# Nanobody substitutions against a SlmA-like C-terminal domain

The target is the Tetracyclin repressor SlmA-like C-terminal domain-containing protein from Pseudomonadota.

Target sequence: MLLEETRLPERLHQVLLGAEREAIEAMAGRLRLFPEVRRAALDCAAYFVIHTVEGLTHRFAAHPADQMVDRNDFVAELVTMLEAYLTRAEETKEPVP

Starting nanobody, numbered sequentially rather than by an antibody scheme: QVQLQESGGGSVQAGGSLRLSCVASGSILLIFVMDWYRQAPGKQRELVAGIRFLGKTNYGDFVKGRFTISRDNAKNTVYLQMDSLKPEDTAVYYCAALVLTESGRFLSYWGHGTQVTVSS

The predicted pose of the binder on its target:
């Protein structure tokens, strides 16, 4: 197993500090409440959700001249992507019935 | 259900200051982004400032250090401190948010807007 190339949870742990780590863990705890969420590694899923939203909303806000859609349409597309990611069954292991 | 309520708008003379507030209420698990937008008559709506869940901020180019966004997480409130106001800042200011609700939905909300008028 290669830390930098093959294990996202270990890289995630090494880059998360303080308040960010607490926020990611809180989000993971919230995701566990919804049976529609099909991700097994909820810490990793929470990391991806939070940083995807932050990264894409930052880029959207920073480049108004390049926008193809308004904010409402941008958010609708982002939400569609997040919900598909969270609710799709994983390929690697049979879900526990 | 989630609601955004703006306050703090009003009239001031050029060079003056105002502080806008936006309170998010309702069945919220997490607020990802809170933004301030503005729209003047005959113009497109434009970003003024935003603050994201982990605290990173962004500002429209026209702000040029005159405005500061901040938040109070305990109150689900975001503030816009507006200093050195110019007549060009006259607009309706809207709060907007992207949230995760208690029902597990990712939803966007807009406030009703608050008028800011800056006279010369």
């Amino acid at each position: 197993m290669l830390l930098e190339e093959t294990r996202l949870p270990e890289r995630l742990h090494q880059v998360l500090l303080g308040a960010e780590r607490e926020a990611i863990e809180a989000m993971a705890g919230r995701l566990r409440l919804f049976p529609e969420v099909r991700r097994a590694a909820l810490d990793c899923a929470a990391y991806f959700v939070i940083h995807t939203v932050e990264g894409l909303t930052h880029r959207f806000a920073a480049h108004p001249a390049d926008q193809m859609v308004d904010r409402n349409d941008f958010v609708a597309e982002l939400v569609t992507m997040l919900e598909a990611y969270l609710t799709r069954a994983e390929e690697t292991k049979e879900p526990v019935p | 259900q989630v609601q955004l309520q703006e306050s703090g708008g009003g009239s001031v003379q050029a060079g003056g200051s105002l502080r806008l507030s936006c309170v998010a209420s309702g069945s919220i698990l997490l607020i990802f982004v809170m933004d301030w937008y503005r729209q003047a008559p005959g113009k497109q709506r434009e970003l003024v400032a935003g603050i994201r869940f982990l605290g990173k901020t962004n500002y429209g180019d026209f702000v040029k250090g005159r405005f500061t966004i901040s938040r109070d997480n305990a109150k689900n409130t975001v503030y816009l401190q507006m200093d050195s106001l110019k007549p060009e800042d006259t607009a309706v200011y809207y709060c907007a948010a992207l949230v995760l609700t208690e029902s597990g939905r990712f939803l966007s909300y807009w406030g009703h807007g608050t008028q800011v008028t800056v006279s010369s």

Every structure and binding outcome here comes from computation, and nothing has been measured.

## The CDR loops and the target's helices

Round 1 pairs D35E with F53H, and predicted binding is far weaker than for the starting design. In the original, D35 in CDR1 forms a salt bridge with target R71, while F53 in CDR2 rests against target A23 and I50 and hydrogen-bonds to target E54 through the backbone. The variant has no reliable placement. A longer acid may misalign the bridge, or histidine may be too polar for that greasy patch. Neither is kept.

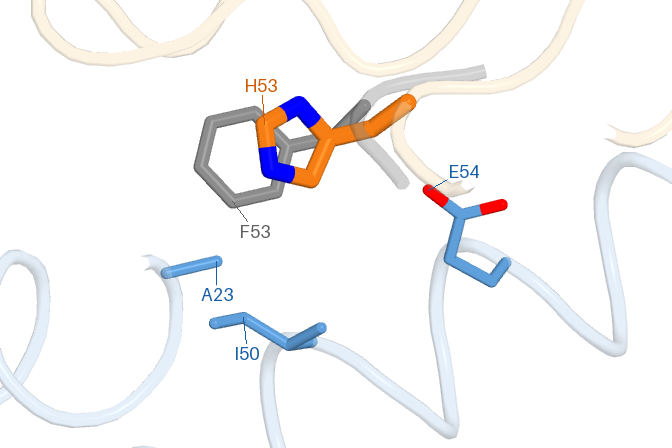
F53H near target A23, I50 and E54, with the old side chain gray, the new one orange and the target's residues blue. These views use one predicted model apiece and draw its polar contacts as dashes; the text counts only contacts that most of the models share.

Round 2 combines L54K, L98Y, E102Y and R105K, for a large predicted loss. Beforehand, L54 in CDR2 lies against target I50 and E54, R105 in CDR3 pairs with target E83, and L98 and E102 only graze the surface. The model cannot settle on a pose. Placing a charge beside target I50 is one possible cost, though no single change can be blamed. The starting design remains the current lead.

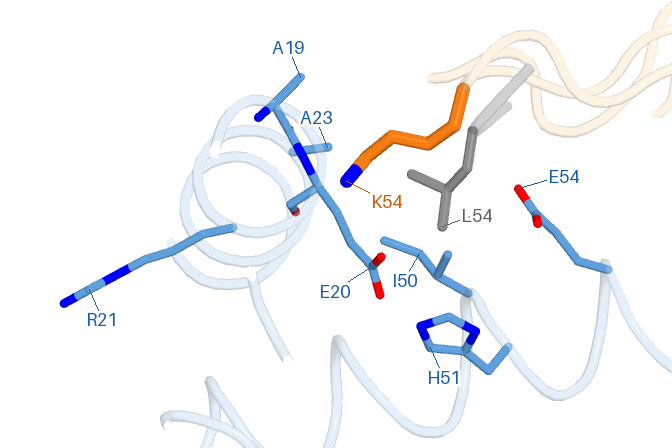
L54K laid onto the earlier design's pose, with target E20, I50, H51 and E54.

Round 3 makes F32L alone, and it comes out ahead in the prediction. The CDR1 phenylalanine contacts target M27, V49 and V53, and leucine keeps M27 and V53. Elsewhere, binder L30 now reaches target R30, and binder R105 nestles against its salt-bridge partner. A smaller side chain that is still hydrophobic may let the loops seat better. This becomes the current lead.

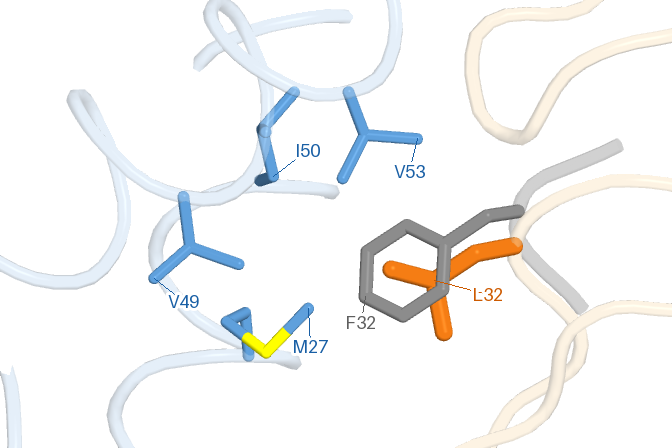
F32L among target M27, V49, I50 and V53.

## CDR1 and the base of CDR3

In round 4, V33R is predicted to destabilize the complex severely. The CDR1 valine makes only light contact with target V53, T57 and R71, and the arginine variant cannot be placed with confidence. With the surrounding binder residues as they are, a long cation may be crowded or repelled by nearby positive charge. The current lead keeps V33.

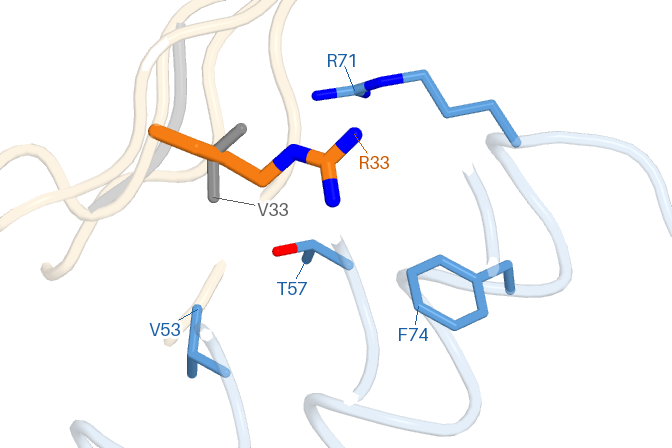
V33R laid onto the earlier design's pose, with target V53, T57, R71 and F74.

Round 5 tries L30F together with V33R, and predicted affinity is much lower. In the current lead, L30 in CDR1 leans on target M27 and R30. The variant yields no dependable pose, as with V33R alone, so it says little about phenylalanine at position 30. Both substitutions are set aside.

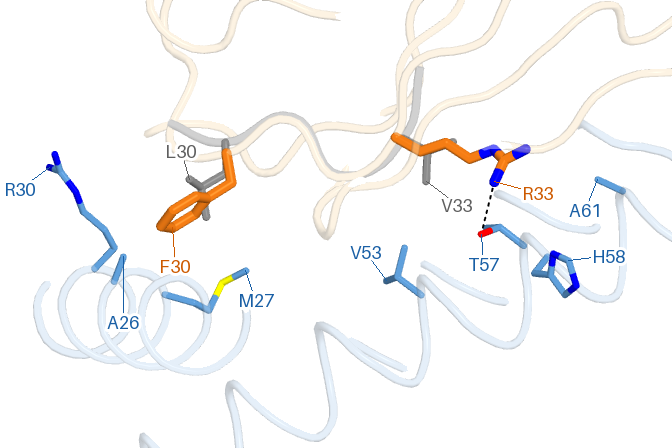
L30F and V33R, with target A26, M27, R30, V53 and T57.

Round 6 joins V33R to S108G and falls far behind in the prediction. S108 in CDR3 hydrogen-bonds to target R71 and touches target V75, and glycine has no side chain to do either. The pose is again uncertain. Trimming position 108 does not appear to accommodate R33, and the current lead stands.

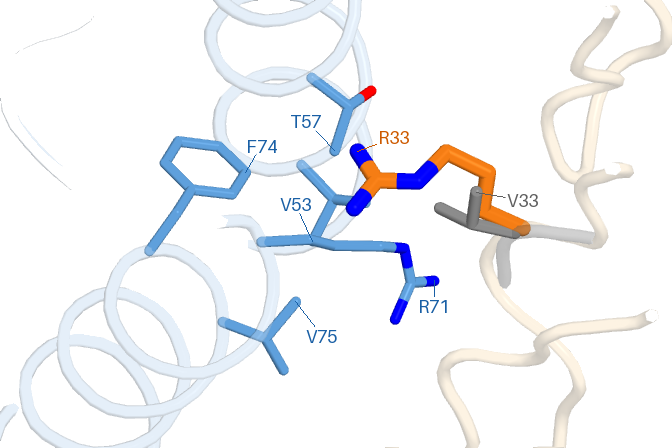
V33R laid onto the earlier design's pose, with target V53, T57, R71 and V75.

Round 7 combines L30F and S108G, giving a predicted gain. F30 keeps the leucine's contacts with target M27 and R30 and extends to A26. G108 gives up the hydrogen bond to target R71 and only brushes V75. Binder V33 settles onto target T57, while binder L32 leaves target M27. The broader ring may outweigh the lost bond, although neither substitution is tested alone. Both enter the current lead, which points to V33R as the trouble in the previous two rounds.

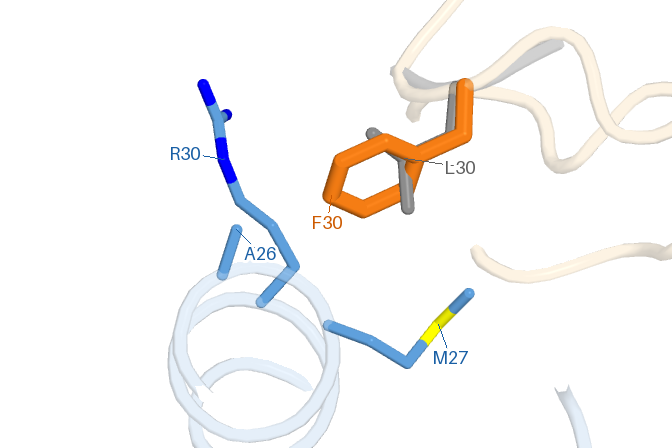
L30F beside target A26, M27 and R30.

## CDR3 and the neighboring loops

With R105S and F106H in round 8, predicted binding is much weaker. These CDR3 neighbors form a substantial patch: R105 makes the salt bridge to target E83, and F106 sits among target V49, V79, L82, E83 and L86, with a backbone hydrogen bond to E83. No trustworthy pose emerges. Removing the charge while putting a polar ring in a hydrophobic pocket plausibly undermines the whole patch, and both are dropped.

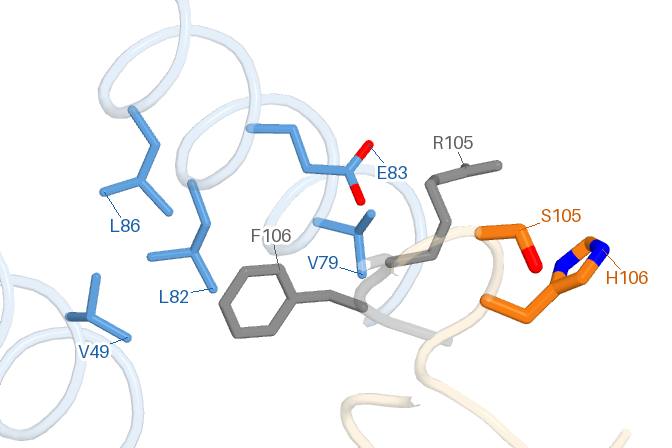
R105S and F106H laid onto the earlier design's pose, with target V49, V79, L82, E83 and L86.

Round 9 introduces L29I, R52Q, L98R and G104R, and the predicted loss is large. In the current lead, L29 in CDR1 contacts target R30 and F34, and R52 in CDR2 lies against target H58 and forms a salt bridge with target E54. L98 and G104 in CDR3 make only glancing contacts. The variant's position is unresolved. R98 would bring charge near target V53, L78 and V79, which may be costly, but the effects cannot be separated. None is retained.

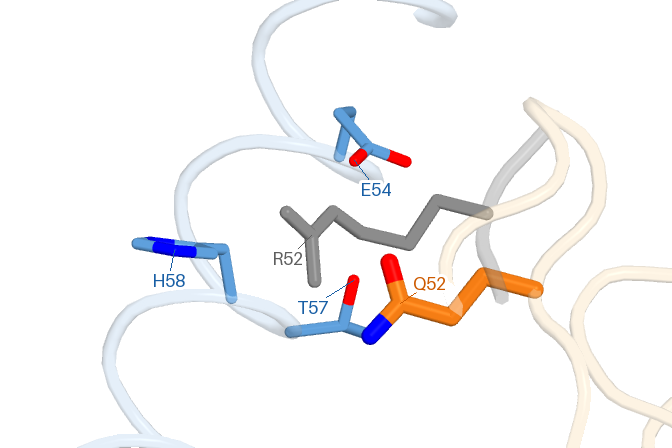
R52Q near target E54, T57 and H58.

Round 10 makes F30S and L100F, and predicted affinity is higher. Serine gives up the ring's contacts with target A26, M27 and R30 but hydrogen-bonds to R30, and binder L29 adds a backbone hydrogen bond to the same residue. In CDR3, L100 only skims target M27, whereas F100 lies against target R30, L31 and F34. Aromatic coverage of this region seems to pass from CDR1 to CDR3. The pair is carried into the current lead.

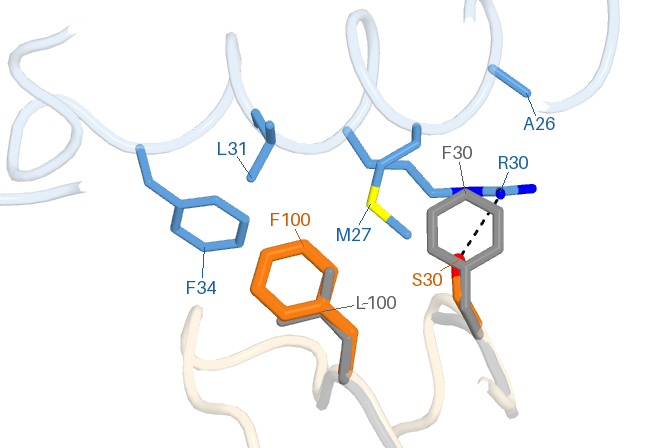
F30S and L100F, with target A26, M27, R30, L31 and F34.

Round 11 changes CDR3 with A96V, T101L, S103N and F106K, and comes out far behind in the prediction. A96 is at the fringe of target R71, and T101 and S103 at the fringe of target F34, while F106 fills the pocket around target V79, L82 and L86. The model finds no convincing arrangement. Burying lysine there is the likeliest problem, though it is not isolated. The current lead is unchanged.

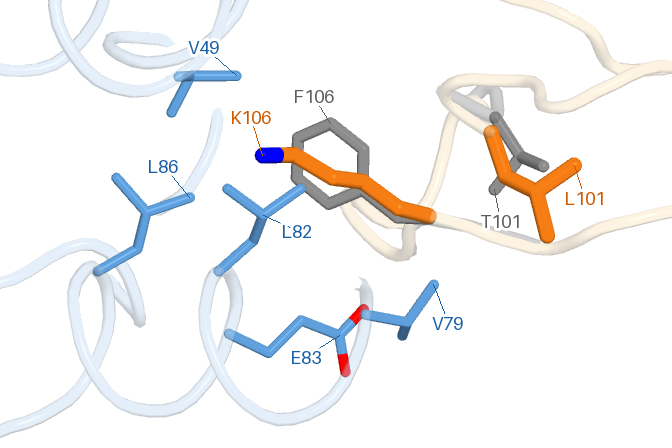
F106K and T101L laid onto the earlier design's pose, with target V49, V79, L82, E83 and L86.

In round 12, L32T, F53Y, L98M and G108N together are predicted to destabilize the complex greatly. Binder L32 and L98 both rest on target V53 beforehand, F53 covers target A23 and I50, and G108 is close to target V75. With no reliable pose for the variant, one can only infer that added polar groups suit these nonpolar surfaces poorly. All are discarded.

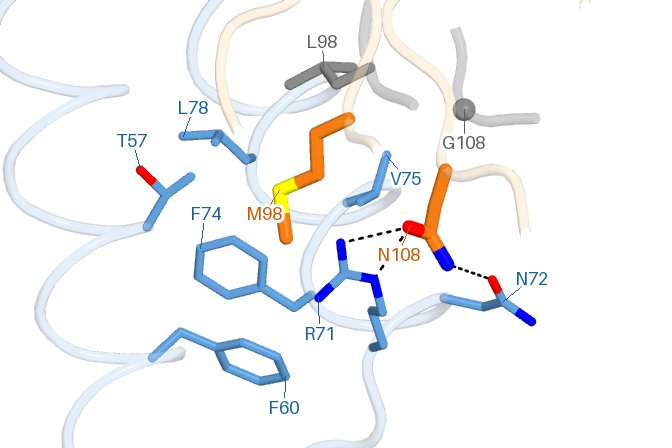
L98M and G108N, with target T57, F60, R71, V75 and L78.

## The surfaces around target R71 and E54

Round 13 pairs D35F with G108S, and predicted affinity drops sharply. F35 touches target T57 but cannot replace the aspartate's salt bridge to target R71. S108, like the glycine, only grazes target V75, and framework W110 loses its hydrogen bond to target N72. Since earlier leads carried S108, the missing salt bridge is the more likely cause. The current lead keeps D35 and G108.

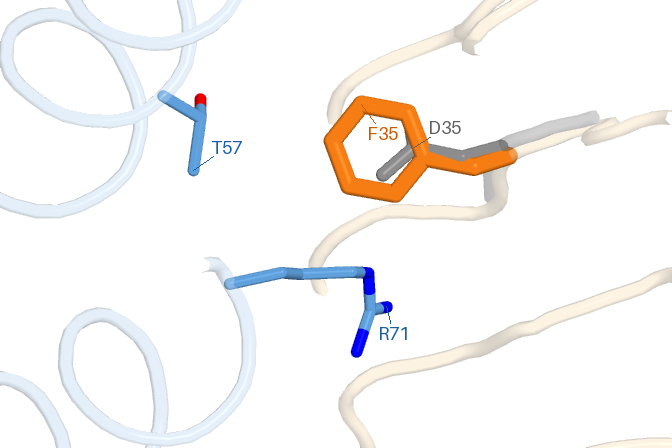
D35F beside target T57 and R71.

Round 14 tries S30R and R52Y, and predicted binding is weaker. Arginine at binder position 30 loses the serine's hydrogen bond and hardly meets target R30, a like charge. Y52 keeps contact with target E54, adds T57 and H58, and hydrogen-bonds to the H58 backbone. Binder K56 gains target E54, and binder F100 and F106 gain target M27, but binder F53 loses its backbone bond to target E54. The added contacts apparently fail to offset the lost bonds and the possible repulsion, and neither substitution is kept.

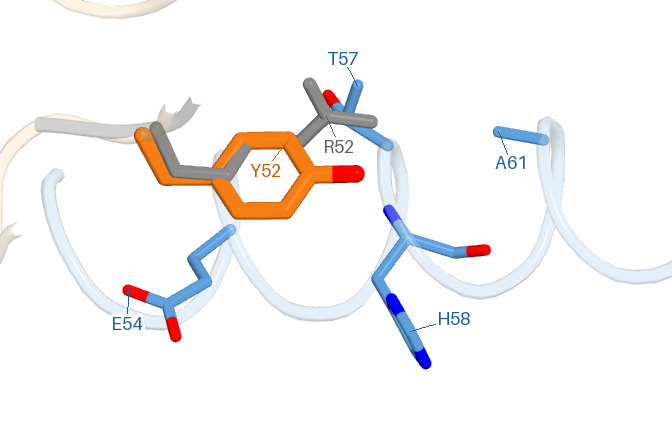
R52Y near target E54, T57, H58 and A61.

## The pocket near target E83 and the CDR2 face

Round 15 brings L32V, A96G, R105F and F106Y, for a steep predicted loss. Valine shortens the binder side chain resting on target V53, and glycine removes a slight contact with target R71. F105 cannot form the salt bridge to target E83, and Y106 adds a hydroxyl to the ring in the hydrophobic pocket. The pose is uncertain, so each is only a possible cause. The current lead stays in place.

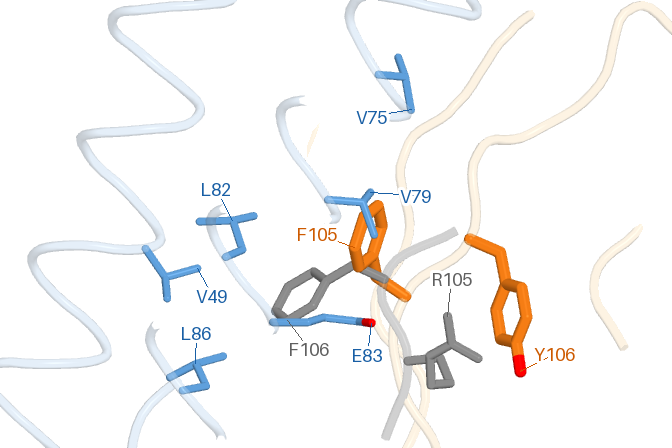
F106Y and R105F laid onto the earlier design's pose, with target V49, V79, L82, E83 and L86.

Round 16 enlarges side chains with L54F and G108L, and the design comes out well behind in the prediction, by a large margin. F54 keeps the leucine's contacts with target E20, I50 and E54 and adds I24 and H51, but the backbone hydrogen bond to E54 disappears. L108 presses on target V75, and binder F100 gains target M27. Meanwhile, binder S30 and W110 lose their hydrogen bonds to target R30 and N72. The extra bulk may shift the nanobody off these polar anchors. Both are dropped.

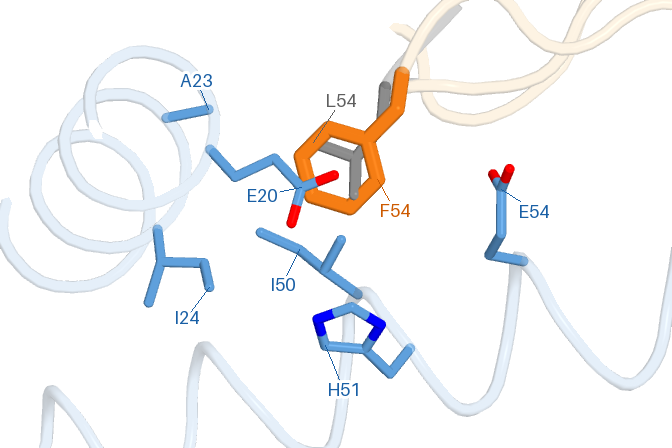
L54F among target E20, I24, I50, H51 and E54.

Round 17 combines S30F, V33R, R52G and K56R, and is predicted to stabilize the complex. F30 trades the serine's hydrogen bond for renewed contact with target A26, M27 and R30. R33 lies against target T57, as the valine did. In CDR2, G52 keeps only a trace of the arginine's contact with target E54. Where K56 hardly reached E54, R56 lies along target E54 and H58, with a backbone hydrogen bond to the first and a hydrogen bond to the second. Binder T57 and N58 also gain hydrogen bonds to target H58.

There are costs: binder L29 loses its backbone bond to target R30, binder F100 leaves that residue, and binder L98 leaves target V53. Every earlier V33R variant retained R52, so removing that arginine may relieve crowding or repulsion for R33, although no variant isolates this. All of these substitutions are carried forward.

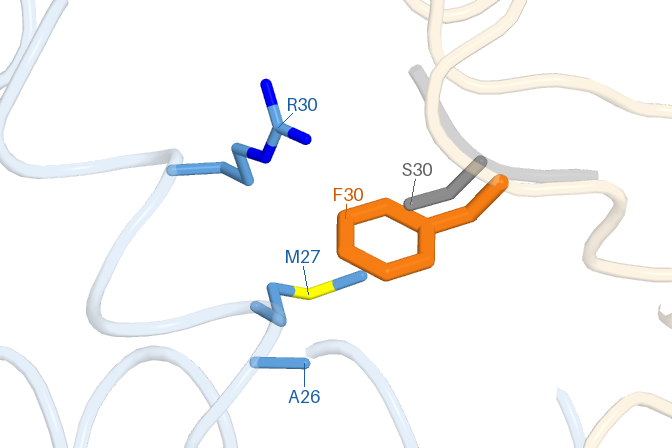
S30F beside target A26, M27 and R30.

## What the target wants from a binder

The round 17 design is the best overall, with a confidently modelled interface and far stronger predicted binding than the start. It carries L30F, F32L, V33R, R52G, K56R, L100F and S108G.

Final sequence: QVQLQESGGGSVQAGGSLRLSCVASGSILFILRMDWYRQAPGKQRELVAGIGFLGRTNYGDFVKGRFTISRDNAKNTVYLQMDSLKPEDTAVYYCAALVFTESGRFLGYWGHGTQVTVSS

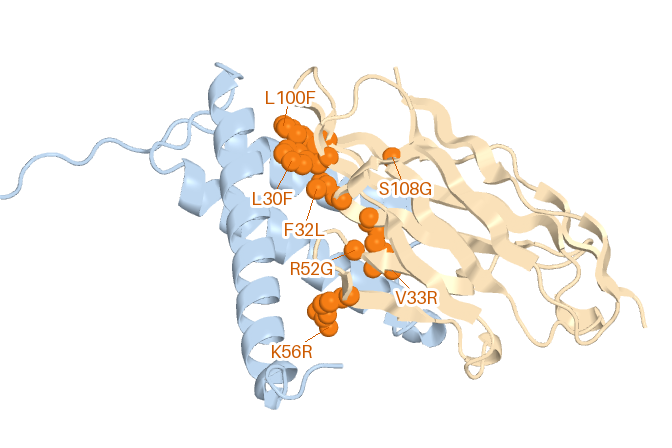
The whole final complex, with the target pale blue, the binder pale orange and the side chains that differ from the start as orange spheres.

The predictions favor hydrophobic side chains over the target's nonpolar patches. Binder F106 fills the pocket of target V49, V79, L82 and L86, and binder F53 and L54 cover target I50. Binder L29, F30 and F100 spread across the region from target A26 to F34, although serine also serves at position 30 alongside F100. At binder position 32, leucine is preferred to phenylalanine.

They also favor keeping the polar anchors: binder D35 with target R71, binder R105 with target E83, binder W110 with target N72, and the CDR2 hydrogen bonds to target E54 and H58, including those from binder R56.

Designs fare poorly in the predictions when they put polar or charged groups at binder position 106, give up the salt bridge at 35 or 105, or add bulk at 54 and 108 together, though these lessons come from combined substitutions. Arginine at binder position 33 is best avoided while R52 remains, and is favored only in the company of F30, G52 and R56.